Designing a minibinder against a mycobacterial DNA-binding protein

A phenylalanine, flanked by a serine and a threonine, marks a target strand whose backbone is open to pairing with a binder. Beside it lie valine-bearing strands and a loop with neighbouring histidines. The target is a DNA-binding protein from Mycobacterium, and the binder is a 63-residue miniprotein.

Target sequence: MSDVEYKKPLPRPTETDQPHWEGLKRHQVLVQRCDDCQTWLWYPRQMCSNCTSFALSWTEVDPTGTIYSFTTQHHATGSKFDSELPYSVAVVELDAAPEVKLVGPVNNVTPEEIHIGQRVRGTFLDATPEVTFLHFEPTDTESDT

Starting binder: GYHEELFLEMIRNAEIKVRSEEDAYLLAMYLFEKYMRDKGFYVSYKRFMKVVKRAVEIILAMQ

Backbone model:
Amino acid sequence: MSDVEYKKPLPRPTETDQPHWEGLKRHQVLVQRCDDCQTWLWYPRQMCSNCTSFALSWTEVDPTGTIYSFTTQHHATGSKFDSELPYSVAVVELDAAPEVKLVGPVNNVTPEEIHIGQRVRGTFLDATPEVTFLHFEPTDTESDT
Amino acid sequence: GYHEELFLEMIRNAEIKVRSEEDAYLLAMYLFEKYMRDKGFYVSYKRFMKVVKRAVEIILAMQ
Repeated sequence: MSDVEYKKPLPRPTETDQPHWEGLKRHQVLVQRCDDCQTWLWYPRQMCSNCTSFALSWTEVDPTGTIYSFTTQHHATGSKFDSELPYSVAVVELDAAPEVKLVGPVNNVTPEEIHIGQRVRGTFLDATPEVTFLHFEPTDTESDT
Repeated sequence: GYHEELFLEMIRNAEIKVRSEEDAYLLAMYLFEKYMRDKGFYVSYKRFMKVVKRAVEIILAMQ
């Protein structure tokens, strides 16, 4: 009897970004913030890029923001996973921490609909008991525009 | 031949909209890490960043 539902290879967290991945398993988006100068930091690091402090804290942020940039992939690479094409990946600028740009797939959007400035929220894909991915999807698609 | 060259060809054929070198790096790093996972291979950090830099050059030229 097979109990494997997610069949794609899994990421390998590093020591420095492990807390981000642990947060995702709890459906929390954790980002570093410097305790000394309050600069938000992404990608995870050991020292503040602004003031060189080592006093960094992992802080939960609401994963809502706007698409800053994106790509849509159409090209087949001969992978067993080519059936997922086309797919889009966005750099998302967070409302809570504008200096922070998270990257992830965007679901529930067509290649023709995705655009810079589009409002999105974070969603969580529980791929296995050990790995949750951060994805995004459009928000506030009110029809009275 | 090269896994790197196949990845770069994927980049050349994608629709990519970036606003700076920084977000081009963010996208390229995500995409190459995903590509390596999907293809089942691993490279050193130095080689990873070399491929990412080449991808960023292509992305910026496509704008």

All structures and binding outcomes here are computed, not measured. The binder's first helix lies against target H75 and T77, its short strand pairs with target F70 and T72, and its second helix crosses target V89 and V91. Each variant is built on and compared with the current lead, initially the starting binder. Mutations are always in the binder.

Q: Binder R37, in the second helix, only grazes target P9, L10, P11 and F133. What does R37V do?

A: Predicted affinity is essentially unchanged, and the lead stays. The valine rests on target P9, suggesting that the long charged side chain contributes little here.

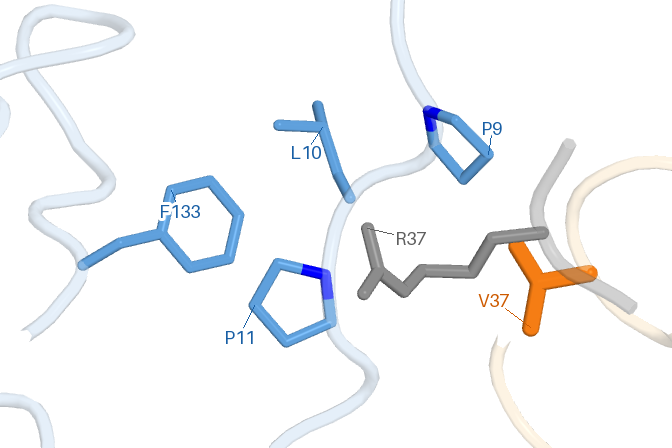
R37V near target P9, L10, P11 and F133, with the old side chain gray, the new one orange and target residues blue. Only one of the repeated predictions is pictured each time, with dashes for its possible hydrogen bonds; a bond that most other predictions lack is treated as absent in the text.

Q: Binder D23, also in the second helix, touches target Y68, S69 and V91 and hydrogen-bonds to S69. What follows from D23E with R37K?

A: Predicted affinity falls sharply. The glutamate keeps those neighbours but loses the hydrogen bond, and the lysine finds no stable partner. The lost bond may matter, but neither mutation is isolated.

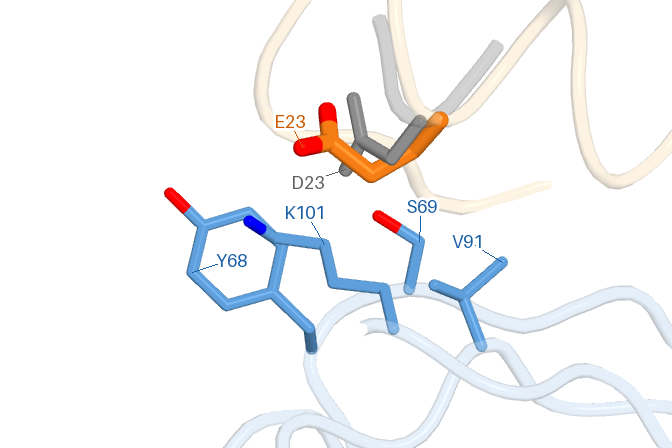
D23E beside target Y68, S69, V91 and K101.

Q: Binder I16, on the strand, meets target T71, while binder L27, on the second helix, meets target F70, V89 and V91. How do I16L and L27M fare together?

A: This is a poorer predicted binder. The leucine still meets T71, and the methionine trades V91 for T71 and A90. New salt bridges to target K101 do not compensate, perhaps because the nonpolar surfaces fit less well.

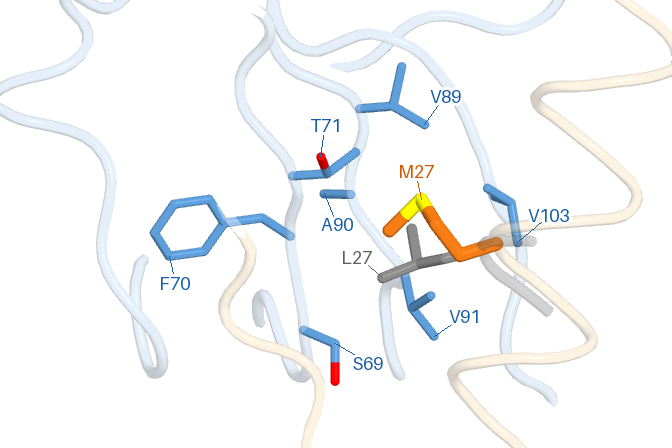
L27M among target S69, F70, T71, V89, A90 and V91.

Q: Binder I16 lies on target T71, and binder Y35, in the second helix, on target T77. What about I16T with Y35F?

A: The pair is expected to enhance affinity and becomes the current lead. The threonine hydrogen-bonds to T71 while retaining its packing, and the phenylalanine stays on T77, although binder E15 loses a backbone bond to T71. Matching one hydroxyl with another is a plausible benefit, but either mutation could be responsible.

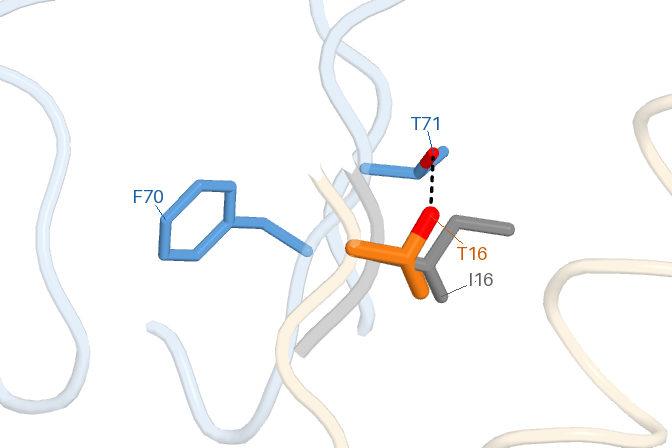
I16T beside target F70 and T71.

Q: In this lead, binder L6 of the first helix touches target T77, and binder D23 still bonds to target S69. What do L6I and D23E do?

A: They are predicted to be harmless, with no gain. The isoleucine stays on T77, and this time the glutamate keeps the S69 hydrogen bond. The bond may matter more than side-chain length.

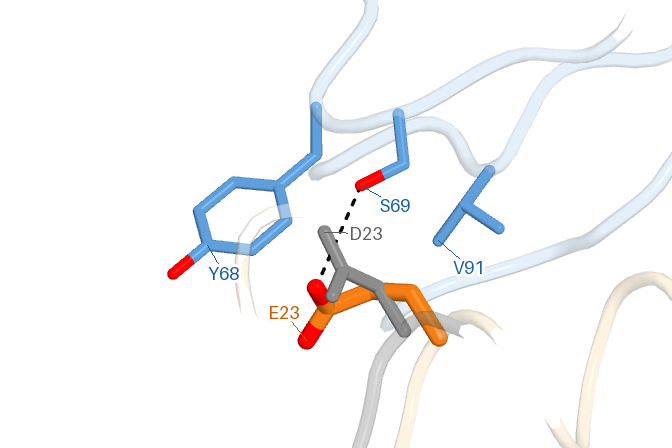
D23E with target Y68, S69 and V91.

Q: Binder L27 sits among target S69, F70, T71, V89, A90 and V91. Binder K34, further along the helix, touches target Y87 and forms a salt bridge with target E84. What happens with L27R and K34E?

A: They are predicted to destabilize the complex severely, and the model cannot place the binder reliably. Burying a charge at 27 and bringing an acid near E84 could each be costly.

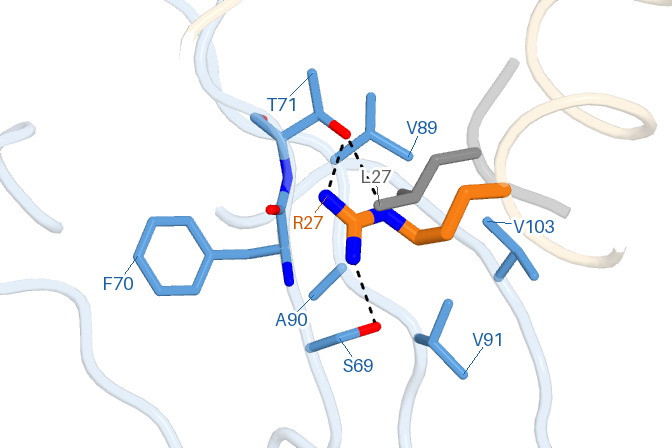
L27R with target F70, T71, V89, V91 and their neighbours.

Q: Binder L27 occupies that same pocket, and binder R37 now rests on target P9. How does L27Y with R37Y compare?

A: It is a much poorer predicted binder. Binder Y27 hydrogen-bonds to target S69 and to the backbone of S69, F70 and V91, while binder Y37 has no persistent contact. Binder V18 and D23 lose their packing on S69, hinting that the larger ring displaces its neighbours.

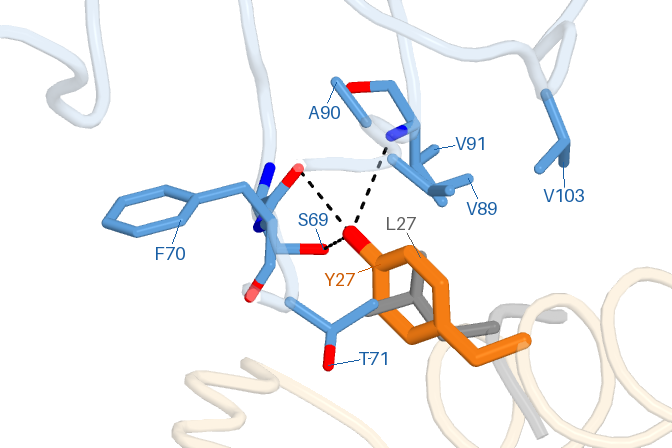
L27Y among target S69, F70, T71, V89, A90 and V91.

Q: Binder N13, in the first helix, touches target H75, and binder K17 pairs backbone to backbone with target F70. What comes of N13D with K17R?

A: Predicted affinity holds level. The aspartate hydrogen-bonds to H75, and the arginine keeps the pairing and reaches target I116. These additions are probably too exposed to matter much.

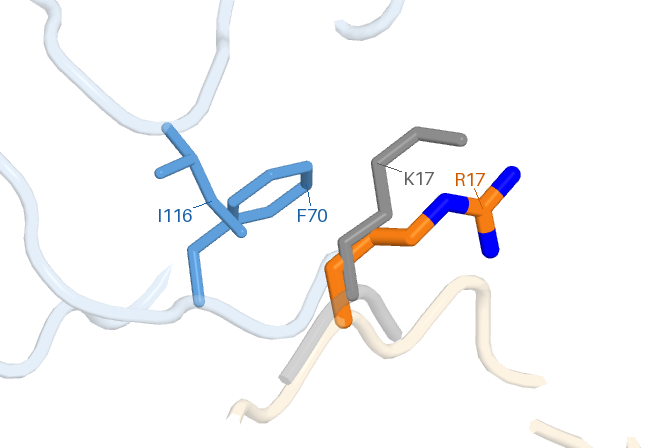
K17R beside target F70 and I116.

Q: On the second helix, binder Y30 covers target V89, V103, G104 and P105, and binder L31 meets target T71 and Q73. What do Y30F and L31F bring?

A: They are expected to reduce affinity greatly. Binder F30 keeps the tyrosine's partners, and binder F31 adds target Y87 and V89. However, binder A14 loses target Q73 and binder L27 loses T71, so the extra bulk at 31 may disturb nearby packing.

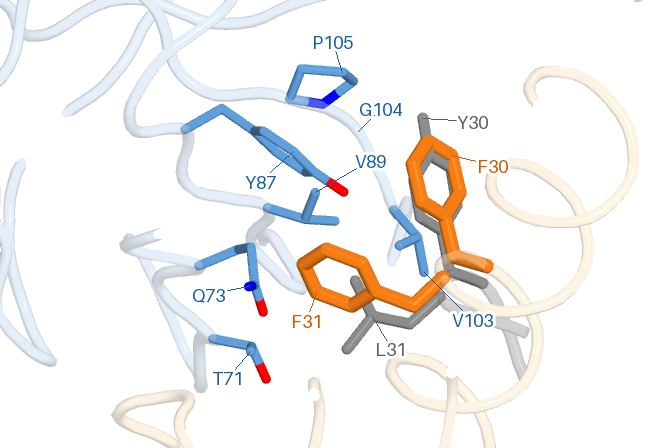
Y30F and L31F with target T71, Q73, Y87, V89, V103 and P105.

Q: Binder L26, in the second helix, leans on target V91. What is the effect of L26W?

A: It is predicted to be harmless, and the lead stays. The tryptophan meets target Y43 and V103 instead, apparently exchanging one hydrophobic contact for comparable ones.

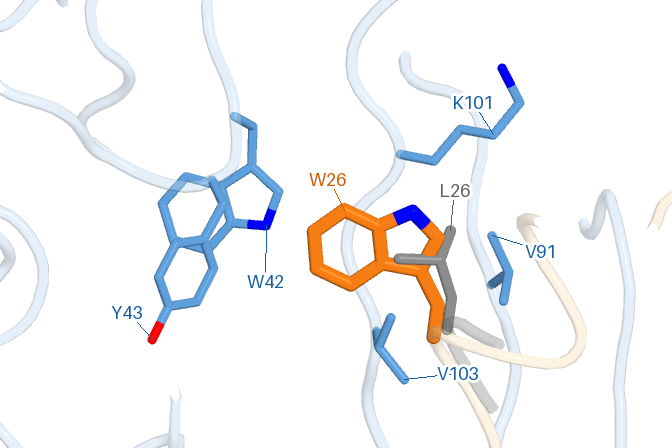
L26W near target W42, Y43, V91, K101 and V103.

Q: Binder V18, in the loop after the strand, touches target S69, and binder Y30 covers the patch around target V103. What about V18A with Y30F?

A: Predicted affinity barely moves. The alanine only brushes S69, while the phenylalanine covers the whole patch. The tyrosine hydroxyl seems dispensable, which points toward L31F as the source of the earlier loss.

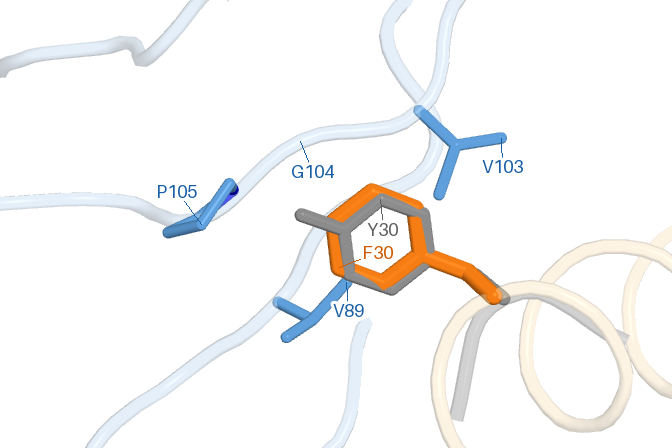
Y30F over target V89, V103, G104 and P105.

Q: Binder L6 rests on target T77. What does L6W do there?

A: The complex is predicted to be about as stable as before. The tryptophan keeps T77, touches target A76 and hydrogen-bonds to its backbone. At this edge of the interface, that bond may simply replace one with water.

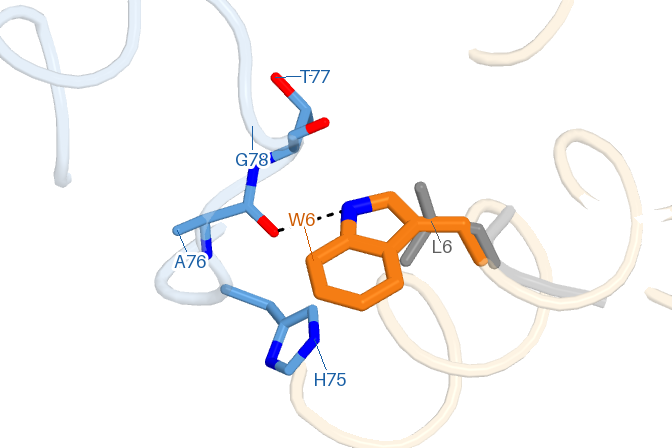
L6W beside target H75, A76, T77 and G78.

Q: Binder M10, in the first helix, spans target Q73, H75 and T77, and binder F35 also touches T77. How do M10T and F35H fare?

A: The variant is an equivalent predicted binder. The threonine retains only H75, and the histidine stays on T77. This polar loop apparently has no strict need for hydrophobic partners.

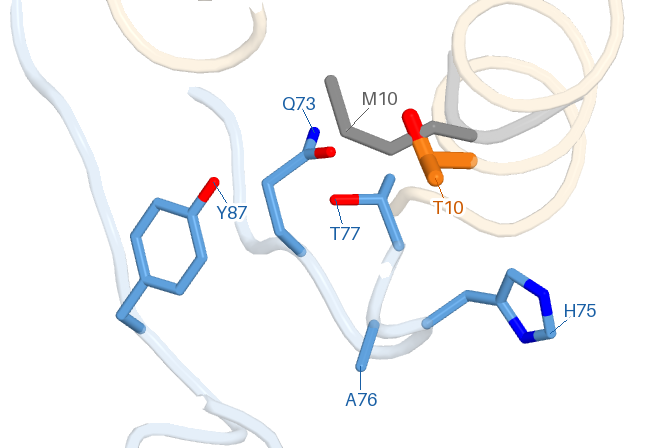
M10T near target Q73, H75, A76, T77 and Y87.

Q: Binder E9, in the first helix, touches target H75, and binder Y30 lies over target V89, V103, G104 and P105. What follows from E9P with Y30W?

A: Predicted affinity stays about the same. The proline remains against H75, and the tryptophan keeps V89, V103 and P105. The patch seems to accept aromatic rings of different sizes.

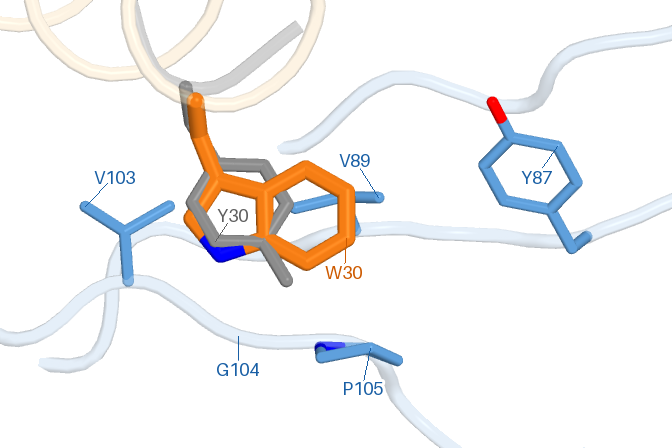
Y30W with target Y87, V89, V103, G104 and P105.

Q: With binder N13 on target H75 and binder Y30 on that same patch, what do N13F and Y30I do?

A: They are predicted to be very harmful. The isoleucine reaches V89 and V103 but not G104 or P105. The phenylalanine meets H75, while binder E9 and M10 lose it. Either missing ring coverage at 30 or crowding at 13 could explain the result.

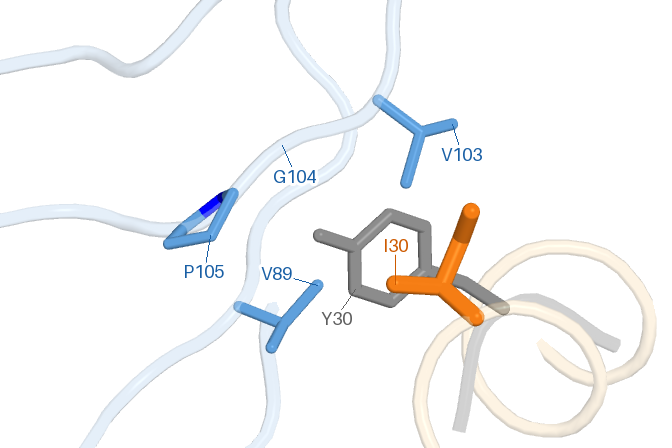
Y30I with target V89, V103, G104 and P105.

Q: Binder L6 touches target T77. What does L6I do by itself?

A: Predicted affinity is unaffected. The isoleucine keeps that contact, consistent with a position indifferent to the shape of its nonpolar side chain.

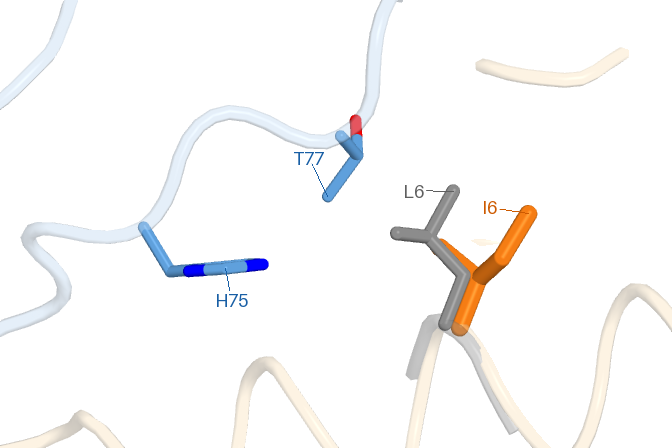
L6I beside target H75 and T77.

Q: Binder L27 fills the pocket around target F70, V89 and V91. What does L27Y do by itself?

A: Predicted affinity falls steeply, so this mutation needs no help from R37Y to do damage. The tyrosine again bonds to target S69 and the nearby backbone, while binder V18 and D23 again lose packing on S69. The added hydrogen bonds apparently cannot repay an oversized side chain.

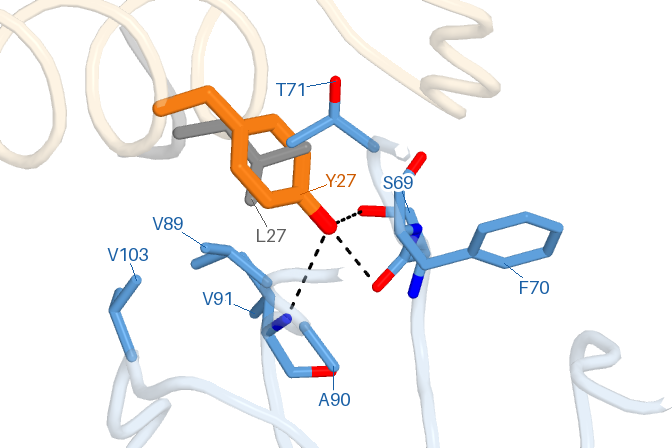
L27Y with target S69, F70, T71, V89, A90 and V91.

Q: Binder K34 touches target Y87 and forms a salt bridge with target E84. What is the effect of K34R?

A: It is predicted to stabilize the complex and becomes the current lead. The arginine gives up both partners to lie against target F81, while binder D38 gains contact with target P9 and a hydrogen bond to target S79. Arginine's flat, charged end suits an aromatic ring, which may explain the gain.

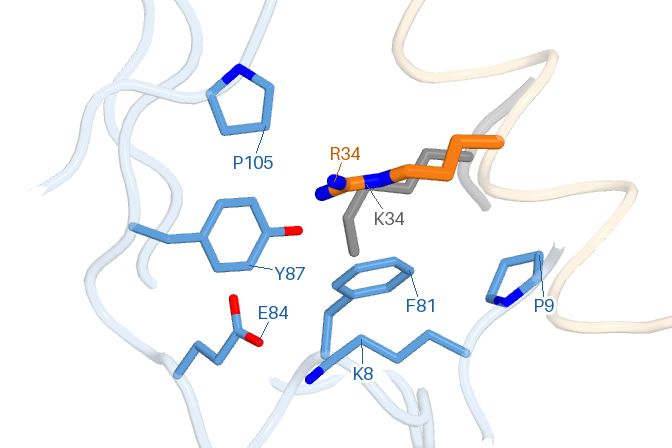
K34R near target P9, F81, E84 and Y87.

The best design overall carries I16T, Y35F and K34R. It is a far better predicted binder than the start, with a confidently modelled interface.

Final binder: GYHEELFLEMIRNAETKVRSEEDAYLLAMYLFERFMRDKGFYVSYKRFMKVVKRAVEIILAMQ

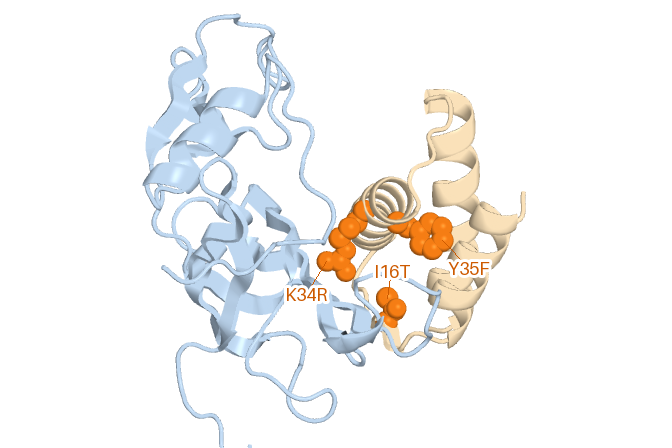
The final complex, with the target pale blue, the binder pale orange and side chains that differ from the start as orange spheres.

The predictions favor a binder strand paired with target F70 and T72, with threonine at binder position 16 bonding to target T71, although that threonine is tested only alongside Y35F. On the second helix, they favor an acid at 23 that bonds to target S69, leucine at 27 against target F70, V89 and V91, an aromatic ring at 30 over target V103, leucine at 31, and arginine at 34 against target F81.

Binder positions 6, 9, 10, 18, 26 and 35 appear tolerant. The clearest thing to avoid is tyrosine at 27. Paired mutations also argue, less firmly, against charge at 27, an acid at 34, bulky rings at 13 or 31, and losing the ring at 30. In these predictions, a close fit on the target's strands counts for more than extra contacts at the rim.